Interviewer: A loop methionine stands out at this site on ureidoglycolate hydrolase, from a marine metagenome, offering both a greasy side chain and backbone for hydrogen bonding.

The target is: MSIFSAKKRKFPMNIKMMEKHPLGSQAFVPMSETKFFVFVAPKGKKPNTKKIESFIVPKQTGINYKPGIWHFPLISTKNMNFLVIDRKGIGNNLVIHNFKNEKISLKYK

The starting nanobody is: QVQLVESGGGLVQAGGSLRLSCAASGINEGFALMGWYRQAPGKERELVAGIILGNGRTYYADSVKGRFTISRDNAKNTVYLQMNSLKPEDTAVYYCAAVYDGDHLKFYWGQGTQVTVSS

Computed backbone of the complex, before any changes:
């Protein structure tokens, strides 16, 4: 159980990586009422950047990343903290894909 | 149907103690966390303390750590917040929350109980 600190960001936003947790789910419980943004891509060896989906999560709602879903770390409209509840699995539960020569821009809907 | 009913709020002098209770019904295996949020006038609702239902681990905000204790009575399906060494800054409406782990994390709230700490 840990704390994740999301920082205020502006769109459009260039990203250089996405991550996944292949062995267990990870739930993010907001510690405040701020809206936040979720960016995900389908399961796979690499994130399919043409299938990145974005969501605005309303206040008083949290997110649970299912195993293997590619995501970018949570982004918020102002600094906010999340209580992180990890569901355990054996082995390395963090996989990072770094974009080498691709320019990936996250846009708010 | 989920129902959360808070009690135990009131007026207390600084340095004093209060114990909040949250009587819960409708809590099943799909719930990940129960806890207490508070909202002071003009401020956002913030997490104060939580208990993970699957393993009993607890969380406390830095502002209350060492002063507040969350506990759960599974037989009565009740969550408690023991608040010691109260400060005027703890004045707020305290809300019991239960968090369901479905397609997303959905919050269920009680109506709140007022805690007022006088100097």
């Amino acid at each position: 159980m840990s704390i994740f600190s999301a920082k205020k960001r502006k769109f459009p936003m260039n990203i250089k990586m996405m991550e996944k947790h292949p062995l267990g789910s990870q739930a993010f419980v907001p510690m405040s009422e701020t809206k936040f943004f979720v960016f995900v891509a389908p399961k796979g060896k690499k994130p399919n950047t043409k299938k990145i989906e974005s969501f605005i999560v309303p206040k008083q709602t949290g997110i649970n990343y299912k195993p293997g879903i590619w995501h970018f770390p949570l982004i918020s409209t102002k600094n906010m903290n999340f209580l992180v509840i990890d569901r355990k699995g054996i082995g390395n539960n963090l996989v990072i894909h770094n974009f080498k020569n691709e320019k990936i821009s996250l846009k708010y809907k | 149907q989920v129902q959360l009913v808070e009690s135990g709020g009131g007026l207390v002098q600084a340095g004093g103690s209060l114990r909040l209770s949250c009587a819960a019904s409708g809590i099943n295996e799909g719930f990940a966390l129960m806890g207490w949020y508070r909202q002071a006038p003009g401020k956002e609702r913030e997490l104060v303390a939580g208990i993970i239902l699957g393993n009993g681990r607890t969380y406390y905000a830095d502002s209350v750590k060492g002063r507040f204790t969350i506990s759960r009575d599974n037989a009565k399906n009740t969550v408690y917040l023991q608040m010691n060494s109260l400060k005027p800054e703890d004045t707020a409406v305290y809300y019991c929350a239960a968090v369901y782990d479905g397609d997303h994390l959905k919050f269920y709230w009680g109506q709140g109980t007022q805690v007022t700490v006088s100097s």

How do they meet?

Designer: Structures and outcomes here are all computed, never measured. Numbering runs sequentially along each chain. That methionine, target Met31, touches the binder's framework Tyr37 and Leu47 and its CDR2 Tyr59. The binder's CDR3 lies along target Gln60 to Asn64.

Interviewer: Take each mutant against the best design so far, initially the starting one. How does L33I, I52G, F107L fare?

Designer: Far worse, by prediction. Binder Leu33 in CDR1 and Ile52 in CDR2 originally touch target Ile85, while CDR3's Phe107 covers target Val29, Pro30, Gln60 and Thr61. The mutant has no reliable placement, so lost hydrophobic bulk is only a suspect.

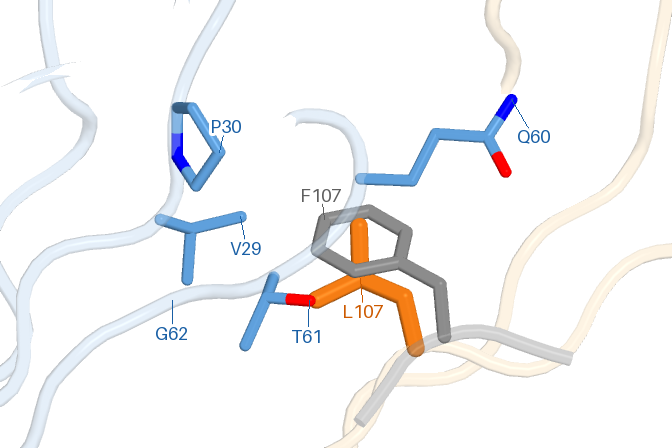
F107L by target Val29, Pro30 and Gln60, with the old side chain gray, the new orange and the target blue. Each close-up shows one of several predicted models, with close polar atoms joined by dashes; a bond that most other predictions lack is treated as absent in the text.

Interviewer: What do D101P and L105D do to recognition?

Designer: Predicted recognition suffers greatly. In CDR3, Asp101 bonds to target Asn64 and Arg87, and Leu105 nestles against target Ala27, Val29 and Ile63. No dependable pose emerges, but proline drops those polar bonds and aspartate would put charge on a greasy patch.

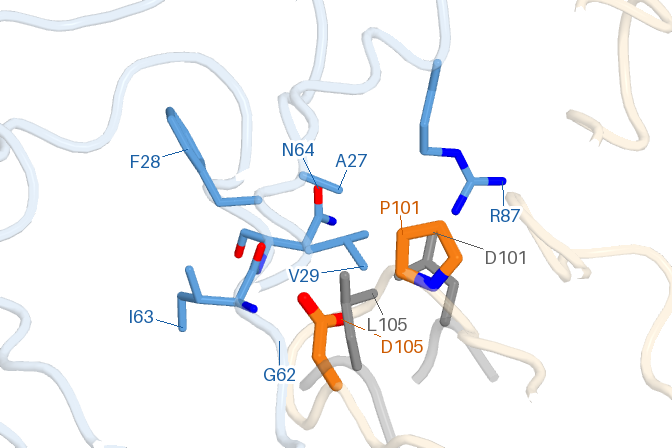
L105D and D101P near target Val29, Ile63, Asn64 and Arg87.

Interviewer: H104L with L105M: helpful, harmful or neutral?

Designer: Helpful in the model, and both carry forward. Binder Leu104 keeps histidine's contact with target Thr61 and adds Val57. Met105 retains the backbone hydrogen bond to target Gly62 and reaches Asn64. Binder Asp103 also gains bonds to target Asn64 and Lys66. The loop probably fits more snugly, though neither substitution is isolated.

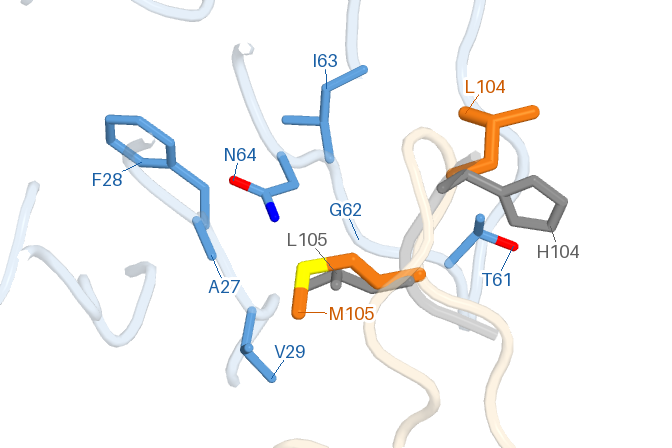
L105M and H104L beside target Val29 and Thr61 to Asn64.

Interviewer: How does affinity respond to Y59H and D101S?

Designer: Predicted affinity holds about steady, so neither is kept. Binder His59 still meets target Ile3 and Leu83, exchanging Met31 for Met1. Ser101 gives up the hydrogen bond to target Asn64, which suggests that bond is dispensable here.

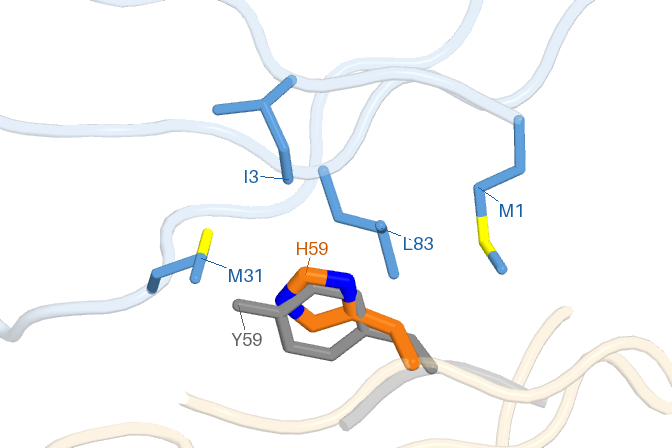
Y59H among target Met1, Ile3, Met31 and Leu83.

Interviewer: How does L33I with D103L compare?

Designer: It is predicted to fare worse. Binder Ile33 meets target Val29 and Ile85, where leucine only grazes the surface. Leu103 keeps the backbone bond to target Asn64 but loses the salt bridge to Lys66. That may cost something, though the substitutions cannot be separated.

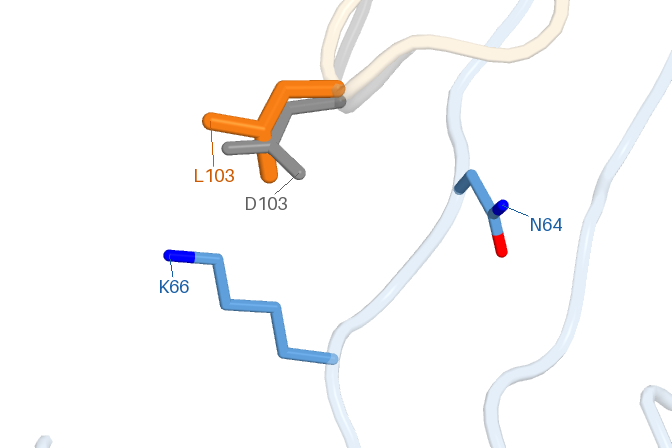
D103L near target Asn64 and Lys66.

Interviewer: Is recognition affected by N55D and Y59L?

Designer: Modelled recognition suffers. Binder position 55, in CDR2, makes no lasting contact either way. Leu59 touches target Met1 and Leu83 but releases Ile3 and Met31, so a flat ring may span this patch better.

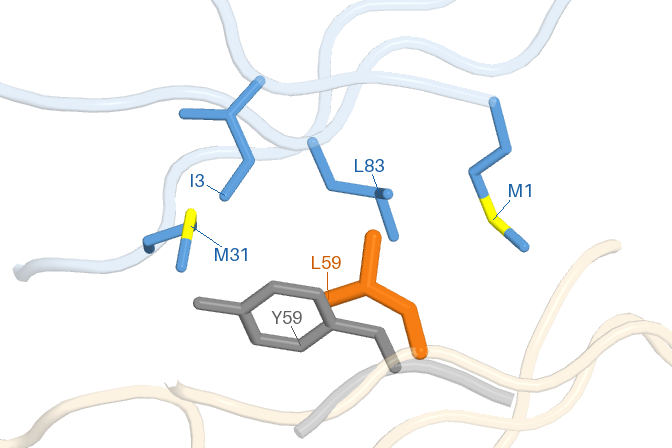
Y59L among target Met1, Ile3, Met31 and Leu83.

Interviewer: How would you rate R57S with G102L?

Designer: It is predicted to hurt badly. In CDR2, Arg57 rests against target Met1, which serine hardly reaches. In CDR3, Leu102 merely brushes target Asn64, as glycine does, and binder Tyr37 loses its packing against Met31. Lost reach or lost loop flexibility could be responsible.

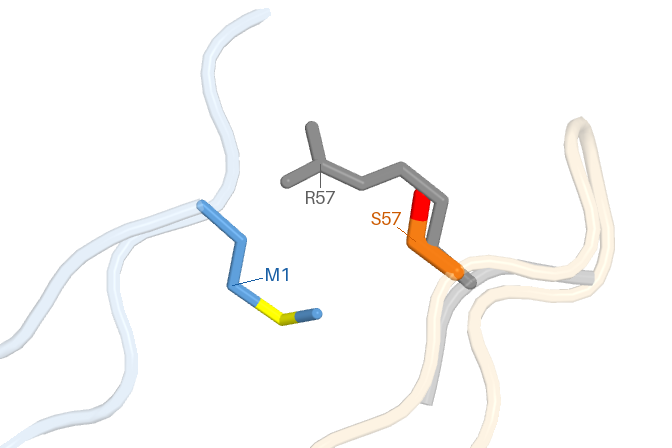
R57S beside target Met1.

Interviewer: What happens to affinity with R57L, L104Y and F107L?

Designer: Predicted affinity falls sharply. The original binder residues touch target Met1, Thr61 and the Pro30 patch respectively, but the mutant cannot be placed with confidence. F107L features in another heavy loss, though again with company.

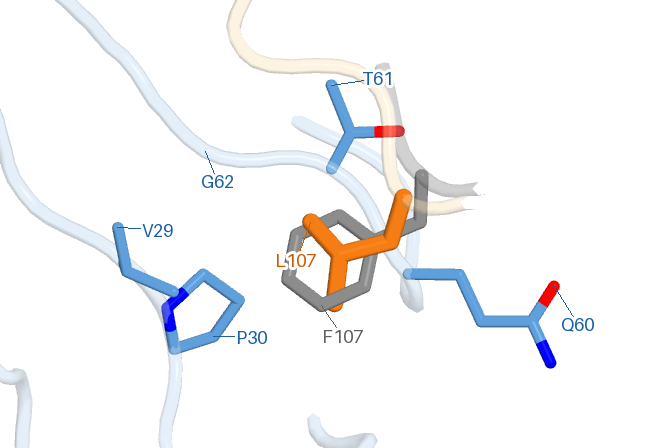
F107L by target Val29, Pro30, Gln60 and Thr61.

Interviewer: How does A32L, D103T, M105L fare?

Designer: Better, by prediction, and all three carry forward. In CDR1, Leu32 reaches target Ile85, where alanine has no stable contact. Thr103 gives up the bonds to target Asn64 and Lys66, so that salt bridge is evidently not essential. The restored Leu105 holds target Val29, Gly62 and Ile63. New hydrophobic contact plausibly outweighs the losses.

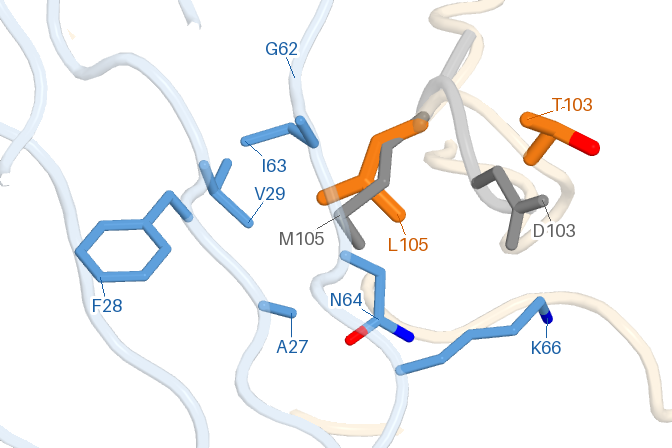
M105L and D103T near target Val29, Ile63, Asn64 and Lys66.

Interviewer: What is the effect of T103N, L104G and F107Y on recognition?

Designer: Predicted recognition deteriorates greatly. Binder position 103 stays disengaged, Gly104 leaves target Thr61, and Tyr107 loses Pro30. Framework Trp109 also loses its hydrogen bond to target Gln60. Removing a side chain while adding a hydroxyl may unseat CDR3.

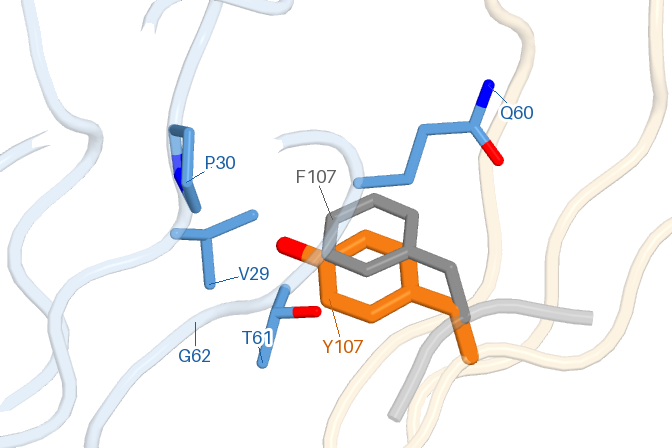
F107Y by target Val29, Pro30, Gln60 and Thr61.

Interviewer: Do I52V, N55D and T58S help or hurt?

Designer: They help in the model, and this CDR2 trio carries forward. Val52 keeps target Ile85 but releases Met1, while Ser58, like threonine, only skims Met1. Asp55 now lies against target Lys88, a suitable neighbour for an acid. Binder Arg57 gains a hydrogen bond to the backbone of target Asp86, and Leu33 meets Val29. N55D makes no such contact alongside Y59L, so context seems to matter.

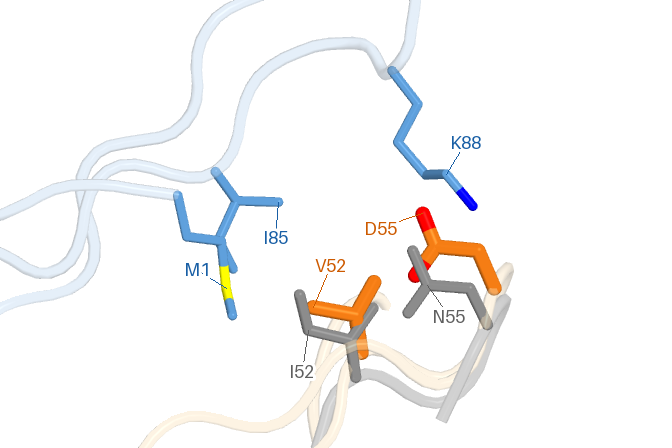
I52V and N55D near target Met1, Ile85 and Lys88.

Interviewer: And affinity with D101Y and F107H?

Designer: Predicted affinity drops steeply. Binder Tyr101 keeps target Asn64 and adds a hydrogen bond to Ser25. His107 bonds to the backbone of target Gln60 but loses Val29. Extra polar bonds may be poor compensation for hydrophobic cover.

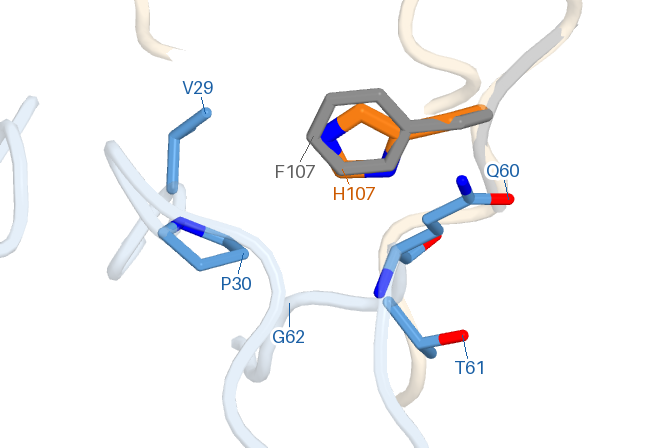
F107H by target Val29, Pro30, Gln60 and Thr61.

Interviewer: How does S58N, L104T, L105S compare?

Designer: It is expected to fare far worse. Binder position 58 remains marginal, and Thr104 scarcely reaches target Thr61. Ser105 keeps the backbone bond to target Gly62 but abandons Val29, Ile63 and Asn64. Backbone pairing apparently needs larger nonpolar side chains around it.

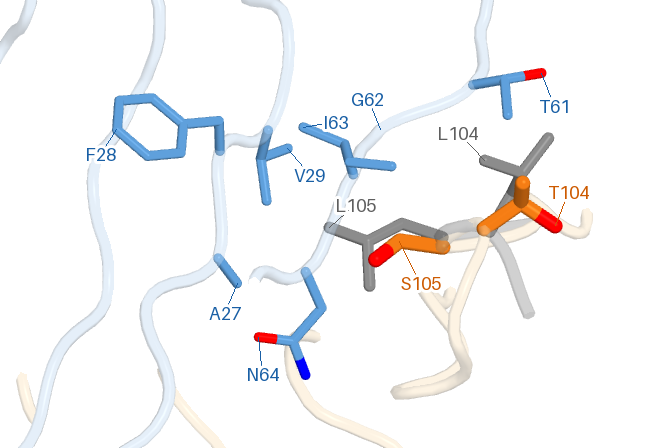
L105S and L104T beside target Val29 and Thr61 to Asn64.

Interviewer: What about recognition with L33R, L104Y and L105V?

Designer: Modelled recognition suffers severely. Binder Leu33 and Leu105 both touch target Val29, and Leu104 touches Thr61. Charge, a bulky ring or a shorter side chain could each disturb that, but without a trustworthy pose the contacts cannot say which.

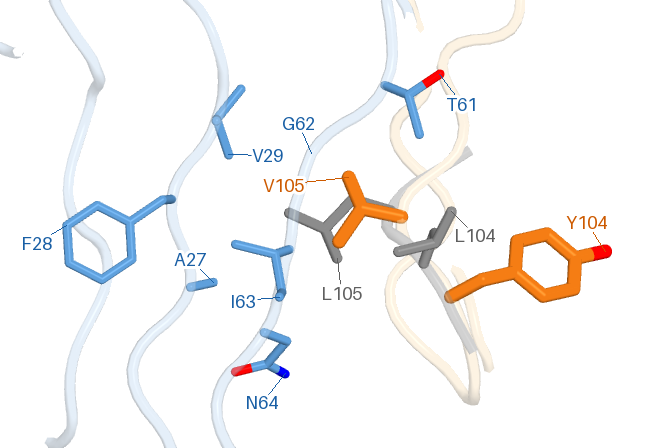
L105V and L104Y, overlaid on the earlier design's pose, beside target Val29 and Thr61 to Asn64.

Interviewer: How do you rate D101N, L104I and F107A?

Designer: Very harmful, by prediction. Binder Asn101 preserves the hydrogen bond to target Asn64, but Ile104 only grazes Thr61. Ala107 vacates nearly all of phenylalanine's patch, and binder Trp109 loses its bond to target Gln60. The missing ring is a likely contributor.

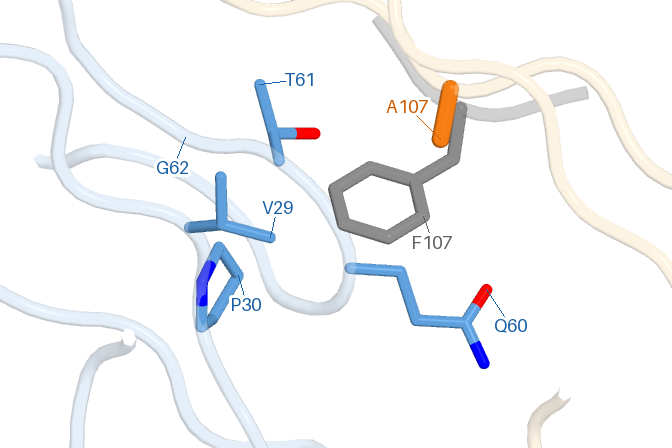
F107A by target Val29, Pro30, Gln60 and Thr61.

Interviewer: How does affinity change with L33S, R57Y and Y59L?

Designer: Predicted affinity plunges. Beforehand, binder Leu33 touches target Val29, Arg57 engages Met1, Asp86 and Lys88, and Tyr59 spans Ile3, Met31 and Leu83. The mutant's placement is too uncertain to show which contacts go.

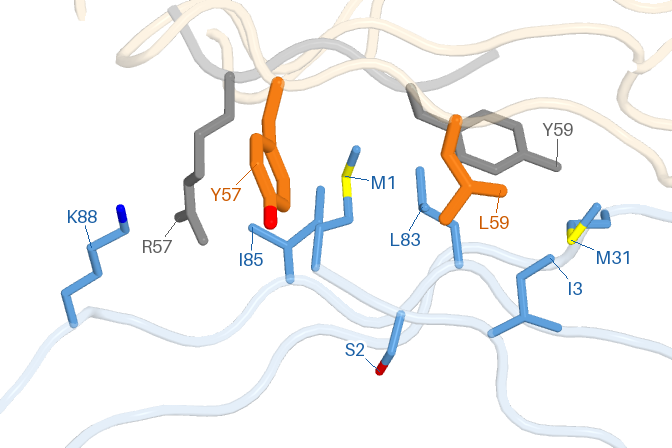
Y59L and R57Y near target Met1, Ile3, Met31, Leu83 and Lys88.

Interviewer: Which design comes out best overall?

Designer: The one carrying A32L, I52V, N55D, T58S, D103T and H104L. It is predicted to bind far better than the start, with a confidently modelled interface.

Its sequence is: QVQLVESGGGLVQAGGSLRLSCAASGINEGFLLMGWYRQAPGKERELVAGIVLGDGRSYYADSVKGRFTISRDNAKNTVYLQMNSLKPEDTAVYYCAAVYDGTLLKFYWGQGTQVTVSS

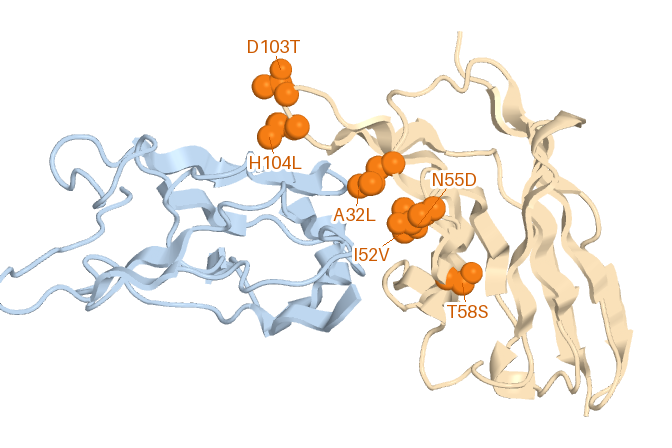
The final complex, target pale blue and binder pale orange, with side chains that differ from the start as orange spheres.

Interviewer: What does this target want from a binder?

Designer: The predictions favor hydrophobic cover around backbone hydrogen bonds. In CDR3, that means Phe107 over target Val29 and Pro30, Leu104 against Thr61, and leucine or methionine at 105, pairing with Gly62. Binder positions 101 and 103 seem more forgiving.

They also favor aliphatic residues at binder 32, 33 and 52, facing target Ile85 and Val29, a ring at 59, and Asp55 and Arg57 near target Lys88. The framework, never varied, contributes Tyr37 and Leu47 at target Met31, Glu44 and Arg45 in salt bridges to Lys78 and Glu33, and Trp109 at Gln60.

Avoid small or charged residues at binder 104 and 105, and replacing Phe107 or Arg57. Those warnings are inferences, since every mutant combines substitutions.